The target is sulfurtransferase complex subunit TusD from Buchnera aphidicola.

Target sequence: MIYTIIVMGSIYGTENAISAFLFSSFLLKIRKNNINNIFFYCDGVLNGNKMFYIAKDEHNLIDSWYYLSKEFSINLNICSSAAYRRGVIDDDMALDLGFLHGNLHSAFKLTGLGTLVKSIFSSDRVVQF

Starting binder sequence: GKTAVLRAFMDELREHLRAARASGKKTKKNKRLIKALEDAIKYLDLAVNKGLMGDPEVRDKAADNVDIVYRGLQ

Modelled complex:
């Protein structure tokens, strides 16, 4: 069974992102299901901001996403227009704005909403957080 | 489910279409945005409501027009 996961909540302020991570981990590790795409939209794009300060005793959700992505070869896609509007930028956009580096964590890729639509069409299930 | 997510997305596109039409702007940019919104909604409707979700051309046209819409909303 193939899933598309949509993450609409930030790493702070709601439990949506941690719930999405735990559900995705359960699908991949316990159920042995496939995830076609984990797509970050709306405030969910903030999951890709590497500049969040994470206290030593807190769960580092961004690192958790990175390790999950690497272990299972899962694309972590962030809506570029929603990211730019929320100050999450890659190095190319940073250079265009006159900065040296973007704040996008390397585990994430900026893409368009068309990628989400294609992912939904090729999935059996879609779950939104 | 899958259909419910796509219907909610179509409702979002309809809101953008209404706003683009209500703006009264006759710019090339706004005309292209309106066309992309109309086409995105059309092909999503064919996929979701007309049983054409399995048609690769319908899926590709829906995705392509969605990308044009959100690039144009920037």

All structures and binding outcomes below are computed predictions, not measurements.

## Candidate 1

The binder changes p.Ala47Gly/p.Arg59Gly/p.Tyr70Trp alter two residues resting on target Phe121 and one, Tyr70, on target Leu113. They render the binder neither more nor less potent in predicted binding, so the starting design remains the parent sequence. Both glycines only graze Phe121, while Trp70 still covers Leu113. Binder Asp60 gains a salt bridge to target Lys118, and binder Glu12 loses its hydrogen bond to target Tyr41. Gains and losses may cancel.

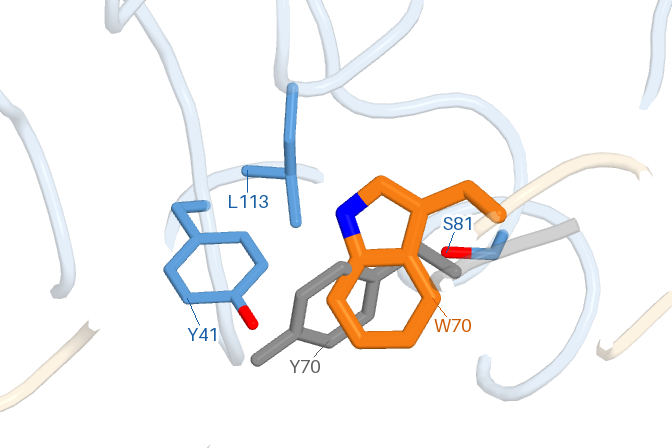
Close-up of p.Tyr70Trp with target Tyr41, Ser81 and Leu113 (old side chain gray, new orange, target blue). These views use one predicted model apiece and draw its polar contacts as dashes; the text follows the consensus of the predictions, so the two can differ.

## Candidate 2

All of p.Arg59His/p.Asp60Gln/p.Asp67Asn/p.Gly72Ala lies in binder helix 3. Arg59 meets target Phe121, Asp60 grazes Lys118, Asp67 hydrogen-bonds to the Leu113 and Gly114 backbone, and Gly72 has no stable contact. Carrying these changes, the binder is predicted to bind like the parent sequence, which stays. His59 keeps the Phe121 contact, Gln60 hydrogen-bonds to Lys118, and Asn67 bonds to Gly114 alone. Neutral polar groups apparently can substitute for these charges.

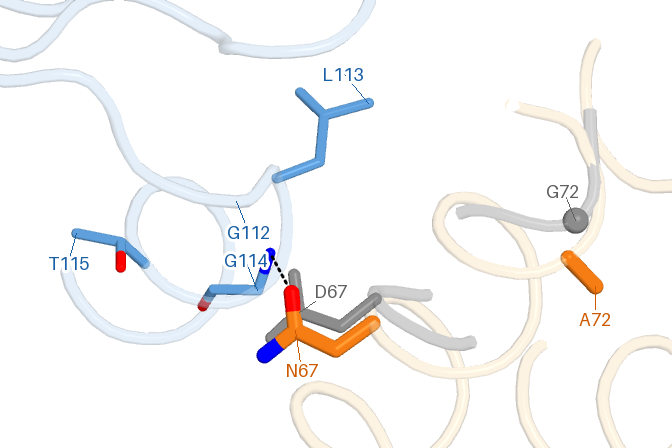
Changes p.Asp67Asn/p.Gly72Ala with target Gly112 to Thr115.

## Candidate 3

In p.Lys2Gln/p.Ala63Gly/p.Val66Leu/p.Asp67Glu, the first change replaces a helix 1 lysine that hydrogen-bonds to the backbone of target Ile120, Phe121 and Ser123. The others affect helix 3 residues facing the target between Leu113 and Lys118. The prediction flags this set as probably far looser than the parent sequence. No reliable complex emerges, although longer side chains at 66 and 67 might crowd the target helix.

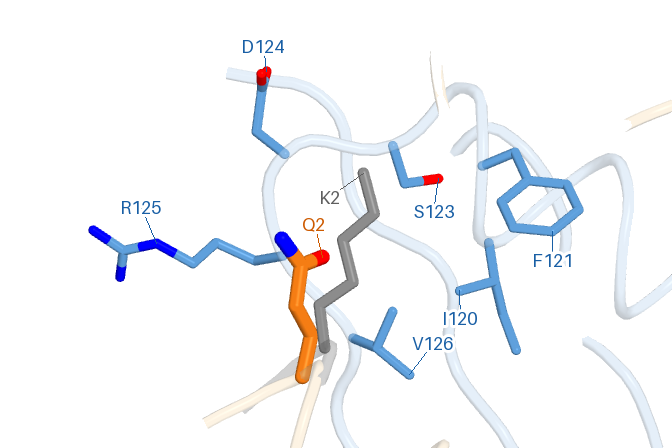
Change p.Lys2Gln on the parent pose, with target Ile120, Phe121, Ser123 and Val126.

## Candidate 4

Next is p.Glu12Phe/p.Leu44Tyr/p.Asp67Glu. Binder Glu12 bonds to target Tyr41, Leu44 in helix 2 brushes target Val117 and Phe121, and Asp67 bonds to target backbone. The combination greatly weakens predicted binding and leaves the placement uncertain. Glu67 recurs from candidate 3, and its extra methylene could misplace the carboxylate, but either new aromatic ring might also be responsible.

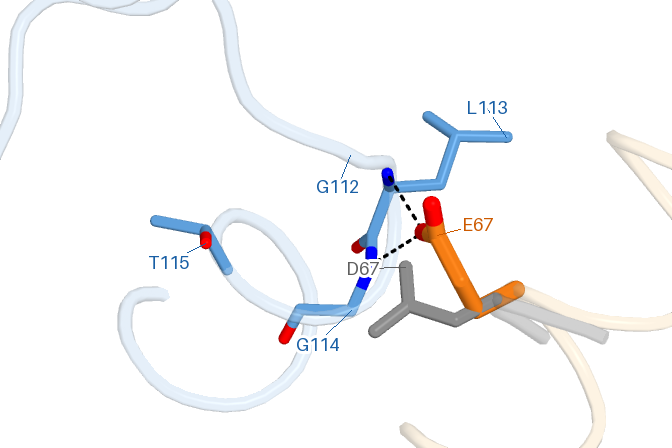
Change p.Asp67Glu with target Gly112 to Thr115.

## Candidate 5

The changes p.Ala47Phe/p.Ala63Met/p.Gln74Met involve binder Ala47, beside target Phe121, Ala63, against target Gly114, Val117 and Lys118, and the terminal Gln74, on target Ser81. They render the binder much less potent in the model, with no trustworthy pose. The two alanines probably occupy spaces too tight for large hydrophobic groups.

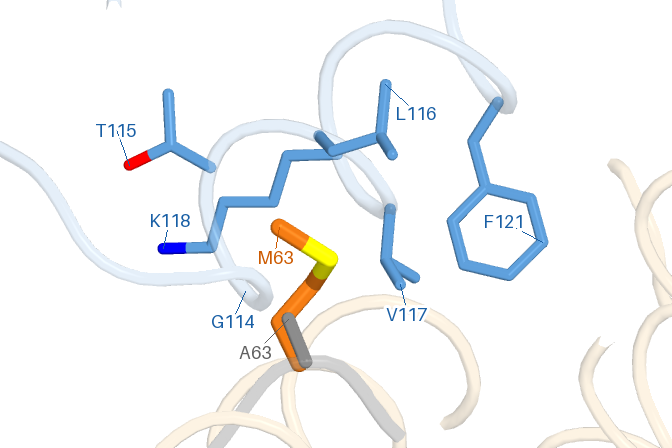
Change p.Ala63Met on the parent pose, with target Gly114, Val117, Lys118 and Phe121.

## Candidate 6

In p.Phe9Tyr/p.Arg59Leu/p.Ala63His/p.Gln74Tyr, binder Phe9 gives way at its site on target Leu113 and Val117, as do Arg59 on Phe121, Ala63 on Gly114, Val117 and Lys118, and Gln74 on Ser81. Carrying these, the binder is expected to bind far worse than the parent sequence. Its position is unresolved, but this second bulky residue at 63 again suggests limited room opposite Gly114.

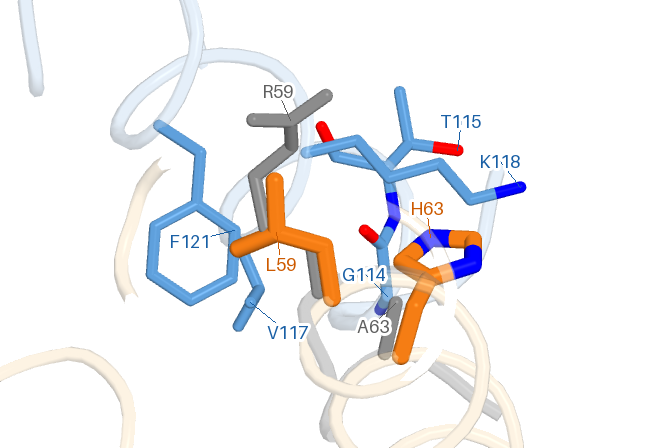
Changes p.Ala63His/p.Arg59Leu on the parent pose, with target Gly114, Val117, Lys118 and Phe121.

## Candidate 7

Both of p.Leu6Trp/p.Glu12Arg fall in binder helix 1, where Leu6 nestles against target Ile120 and Phe121 and Glu12 bonds to target Tyr41. The pair is flagged as probably much looser in the prediction, which finds no dependable arrangement. An indole may overfill the leucine's site, though the charge reversal at 12 could also contribute.

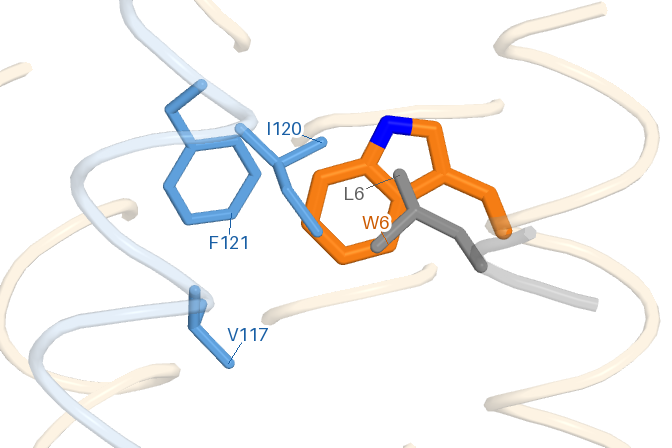
Change p.Leu6Trp with target Val117, Ile120 and Phe121.

## Candidate 8

The pair p.Asp60Glu/p.Asp67Pro replaces the binder aspartates near target Lys118 and on the Leu113 and Gly114 backbone. It sharply weakens predicted binding, and no convincing complex forms. Proline is a plausible cause, since it has no hydrogen-bonding side chain and tends to kink a helix, but Glu60 cannot be excluded.

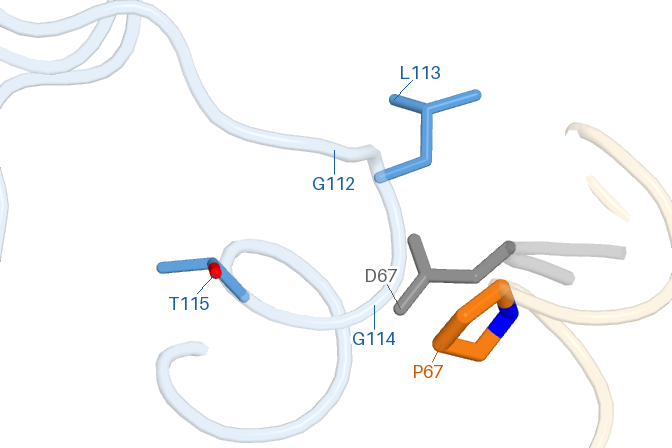
Change p.Asp67Pro with target Gly112 to Thr115.

## Candidate 9

With p.Lys2Arg/p.Glu12Ser/p.Ala62Pro, the binder changes at its hydrogen bonds to the target backbone around Phe121, its bond to Tyr41, and an alanine touching Phe121. This renders it far less potent by prediction, without a credible binding mode. Proline may distort helix 3, and arginine's broad tip may fit poorly where lysine sat.

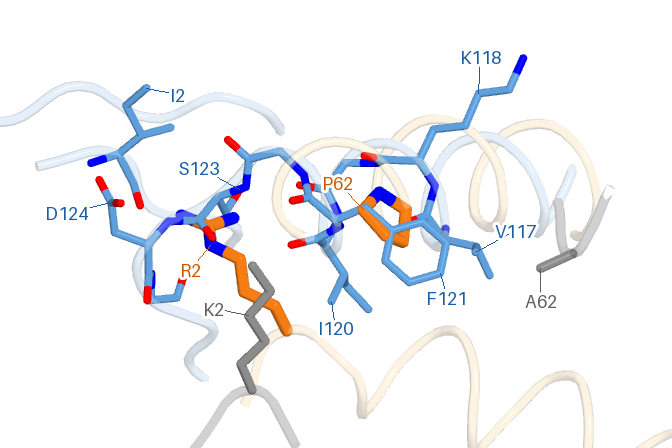
Changes p.Lys2Arg/p.Ala62Pro on the parent pose, with target residues including Ile120, Phe121 and Ser123.

## Candidate 10

In p.Lys2Phe/p.Arg59Pro, binder Lys2 is replaced where it bonds to target backbone and lies along Ile120 and Val126, and Arg59 where it meets target Phe121. Carrying both, the binder is modelled to bind much worse and cannot be placed reliably. A rigid ring at 2 or another proline in helix 3 could account for this.

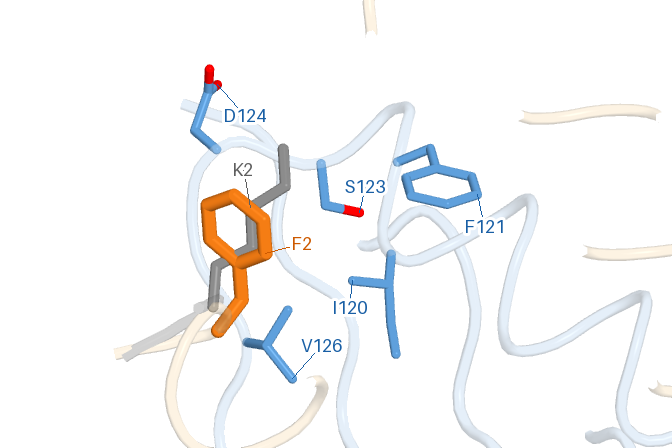
Change p.Lys2Phe on the parent pose, with target Ile120, Phe121, Ser123 and Val126.

## Candidate 11

The set p.Lys2Met/p.Phe9Tyr/p.Ala63Gly revisits binder Lys2, on target Ile120 and Val126, and Phe9 and Ala63, both touching target Val117. Its predicted binding is probably indistinguishable from that of the parent sequence, which is kept. The pose shifts, however. Met2 retains the nonpolar contacts without the backbone bonds, Tyr9 adds target Gly114, and Gly63 only skims Phe121. Binder Val5 gains target Tyr41 and Leu116, and Leu6 trades Ile120 for Val117, while the Glu12 bond and Ala47 contact disappear. Repacking seems to offset the losses.

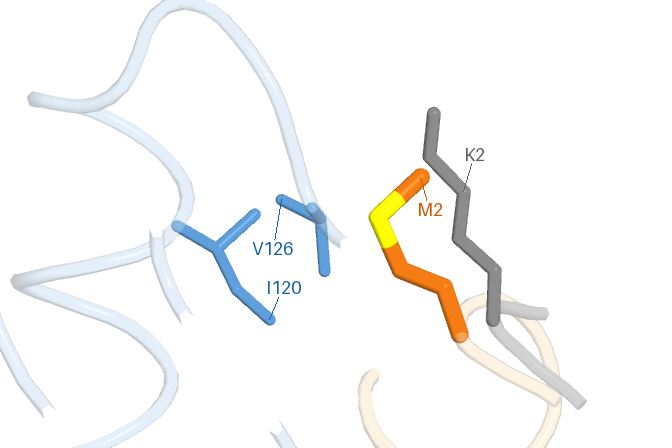
Change p.Lys2Met with target Ile120 and Val126, the old binder overlaid on the new pose.

## Candidate 12

The changes p.Glu12Gln/p.Arg59His/p.Lys61Gln/p.Asp67Asn replace four charged binder residues. Glu12 bonds to target Tyr41, Arg59 meets Phe121, Lys61 has no regular partner, and Asp67 bonds to the Leu113 and Gly114 backbone. The set improves predicted binding and becomes the parent sequence. Gln12 and Gln61 make no lasting contact, His59 stays on Phe121, Asn67 bonds to Gly114, and binder Asp60 forms a salt bridge with target Lys118. Candidate 2 shared His59 and Asn67 without benefit, so the glutamines or the retained Asp60 may matter.

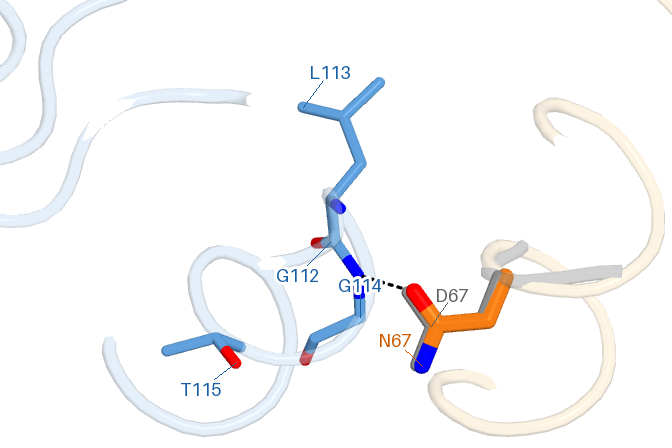
Change p.Asp67Asn with target Gly112 to Thr115.

## Candidate 13

In p.Phe9Met/p.Glu38Gln/p.Leu52Lys, binder Phe9 touches target Val117, whereas Glu38 in helix 2 and Leu52 in a loop have no consistent target contact. The changes render the binder more potent in predicted binding and are carried forward. Met9 still touches Val117, and the other two remain off the interface. Flexible methionine may fit more easily, but the contacts do not explain the gain.

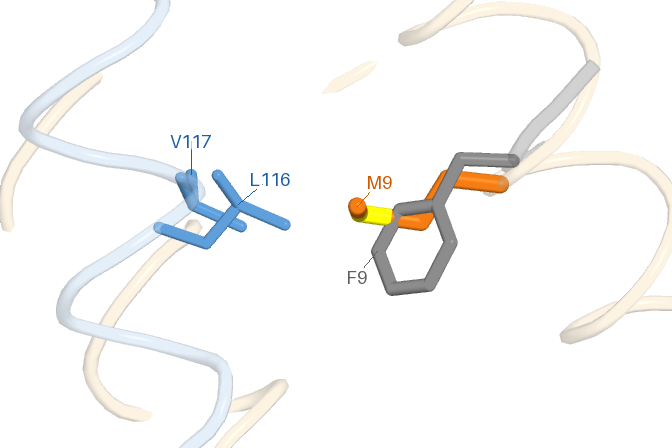
Change p.Phe9Met with target Leu116 and Val117.

## Candidate 14

The pair p.Gln12Glu/p.Asn67Asp restores two original acids. In the parent sequence, Gln12 lacks a stable partner and Asn67 bonds to the backbone of target Leu113 and Gly114. Carrying the pair, the binder is predicted to bind worse, and the amides stay. Glu12 regains target Tyr41, but Asp67 bonds only to Gly114 and the salt bridge from binder Asp60 to target Lys118 is lost. At least one amide therefore appears useful, perhaps because a neutral group is cheaper to remove from water.

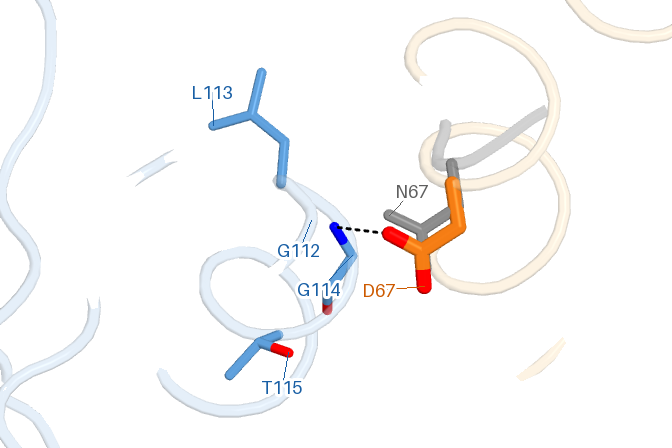
Change p.Asn67Asp with target Gly112 to Thr115.

## Candidate 15

In p.Leu44Phe/p.Asp60Tyr/p.Gln74Arg, the outgoing binder residues are Leu44, now against target Phe121, Asp60, paired with Lys118, and Gln74, on Ser81. The prediction flags the set as probably far looser, with no well-defined complex. Tyrosine cannot make the salt bridge, and a ring at 44 may crowd Phe121, as it might have in candidate 4.

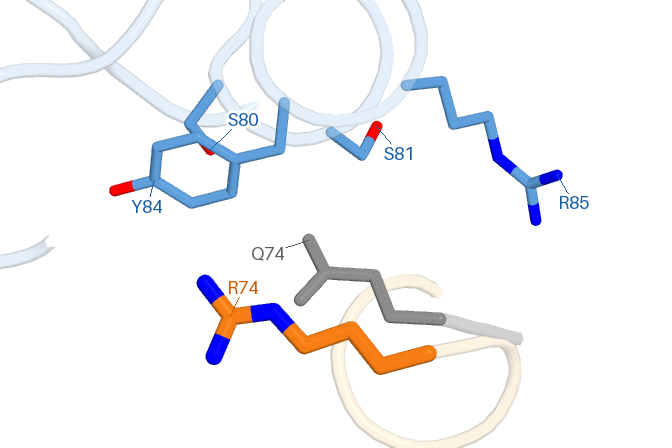
Change p.Gln74Arg on the parent pose, with target Ser80, Ser81, Tyr84 and Arg85.

## Candidate 16

The changes p.Gly1Ser/p.Leu37Ala affect the binder's N-terminus and helix 2, at residues with no persistent target contact. They improve predicted binding and enter the parent sequence. Ser1 just reaches target Val126, and Ala37 stays clear of the target. So slight a contact hardly explains the result, and an effect on the binder's own fold is possible.

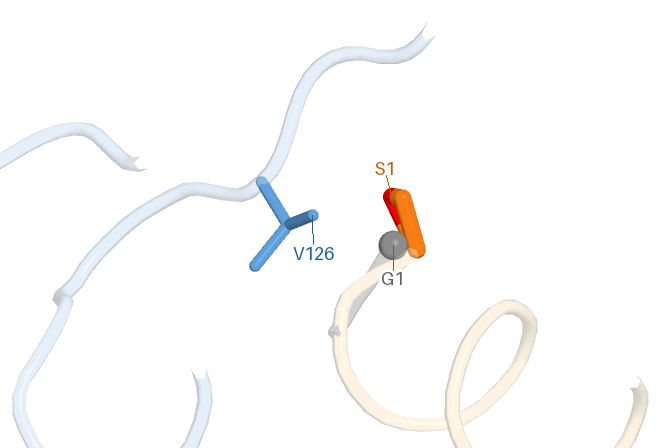
Change p.Gly1Ser with target Val126.

## Candidate 17

The set p.Lys2Leu/p.Leu6Met/p.Val66Gly/p.Asn67Ser alters binder Lys2 and Leu6, both on target Ile120 and Phe121, Val66, on Leu113 and Val117, and Asn67, which touches Gly112 and bonds to the adjacent backbone. It renders the binder much less potent in the model, and no secure pose is found. Weakening contacts on two helices at once probably exceeds what repacking can repair.

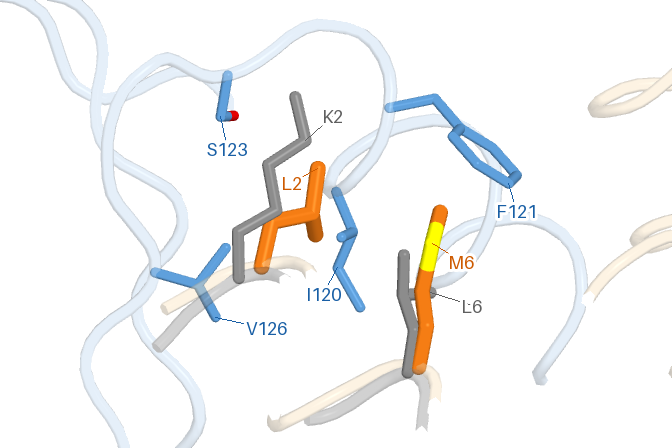
Changes p.Lys2Leu/p.Leu6Met on the parent pose, with target Ile120, Phe121, Ser123 and Val126.

## Candidate 18

In p.Leu6Asp/p.Met53Thr/p.Asp60Glu/p.Asn67His, binder Leu6 and the loop residue Met53 both start on target Phe121, Asp60 pairs with Lys118, and Asn67 bonds to the Leu113 and Gly114 backbone. Carrying these changes, the binder is expected to bind far worse than the parent sequence and has no reliable placement. Burying an aspartate against hydrophobic residues is a likely cost, though it is not tested alone.

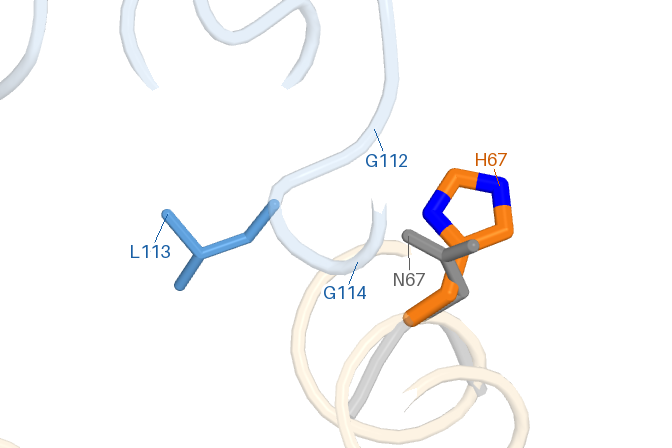
Change p.Asn67His on the parent pose, with target Gly112, Leu113 and Gly114.

## Final design

The best design is candidate 16, which also carries the changes from candidates 12 and 13. It is predicted to bind far better than the starting binder, with a confidently modelled interface.

Final binder sequence: SKTAVLRAMMDQLREHLRAARASGKKTKKNKRLIKAAQDAIKYLDLAVNKGKMGDPEVHDQAADNVNIVYRGLQ

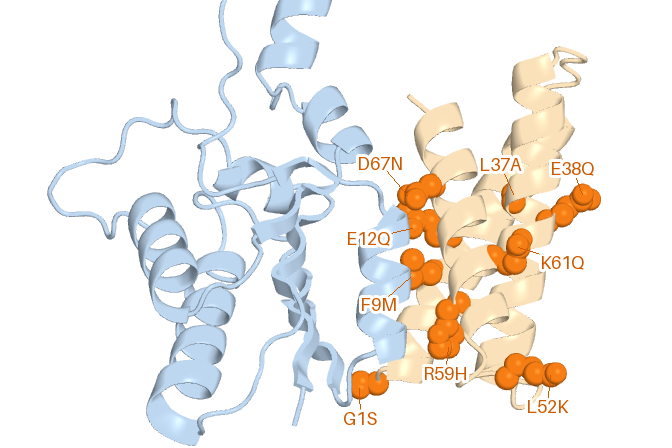
The final complex, with the target pale blue, the binder pale orange and side chains differing from the start as orange spheres.

The predictions favor close hydrophobic coverage of the target helix bearing Leu113, Val117, Ile120 and Phe121. Binder Leu6, Leu44, Ala47, Met53 and His59 surround Phe121, while Met9 and Val66 cover Leu113 and Val117, with Tyr70 also on Leu113. Position 63, opposite target Gly114, appears to need a small side chain.

Around this patch, the favored design uses Lys2 to bond to the backbone of target Ile120, Phe121 and Ser123, Asn67 for the Leu113 and Gly114 backbone, and Asp60 to pair with Lys118. Gln12 reaches target Tyr41 in the final model, and amides at 12 and 67 are jointly preferred to acids. Binder Val5 and Gln74 add contacts with target Val126 and Ser81.

The predictions disfavor prolines in helix 3, bulkier residues at 6, 44, 47 and 63, charge at 6, and Glu, Ser or His at 67. Each was tested only alongside other changes, so these individual preferences remain inferences.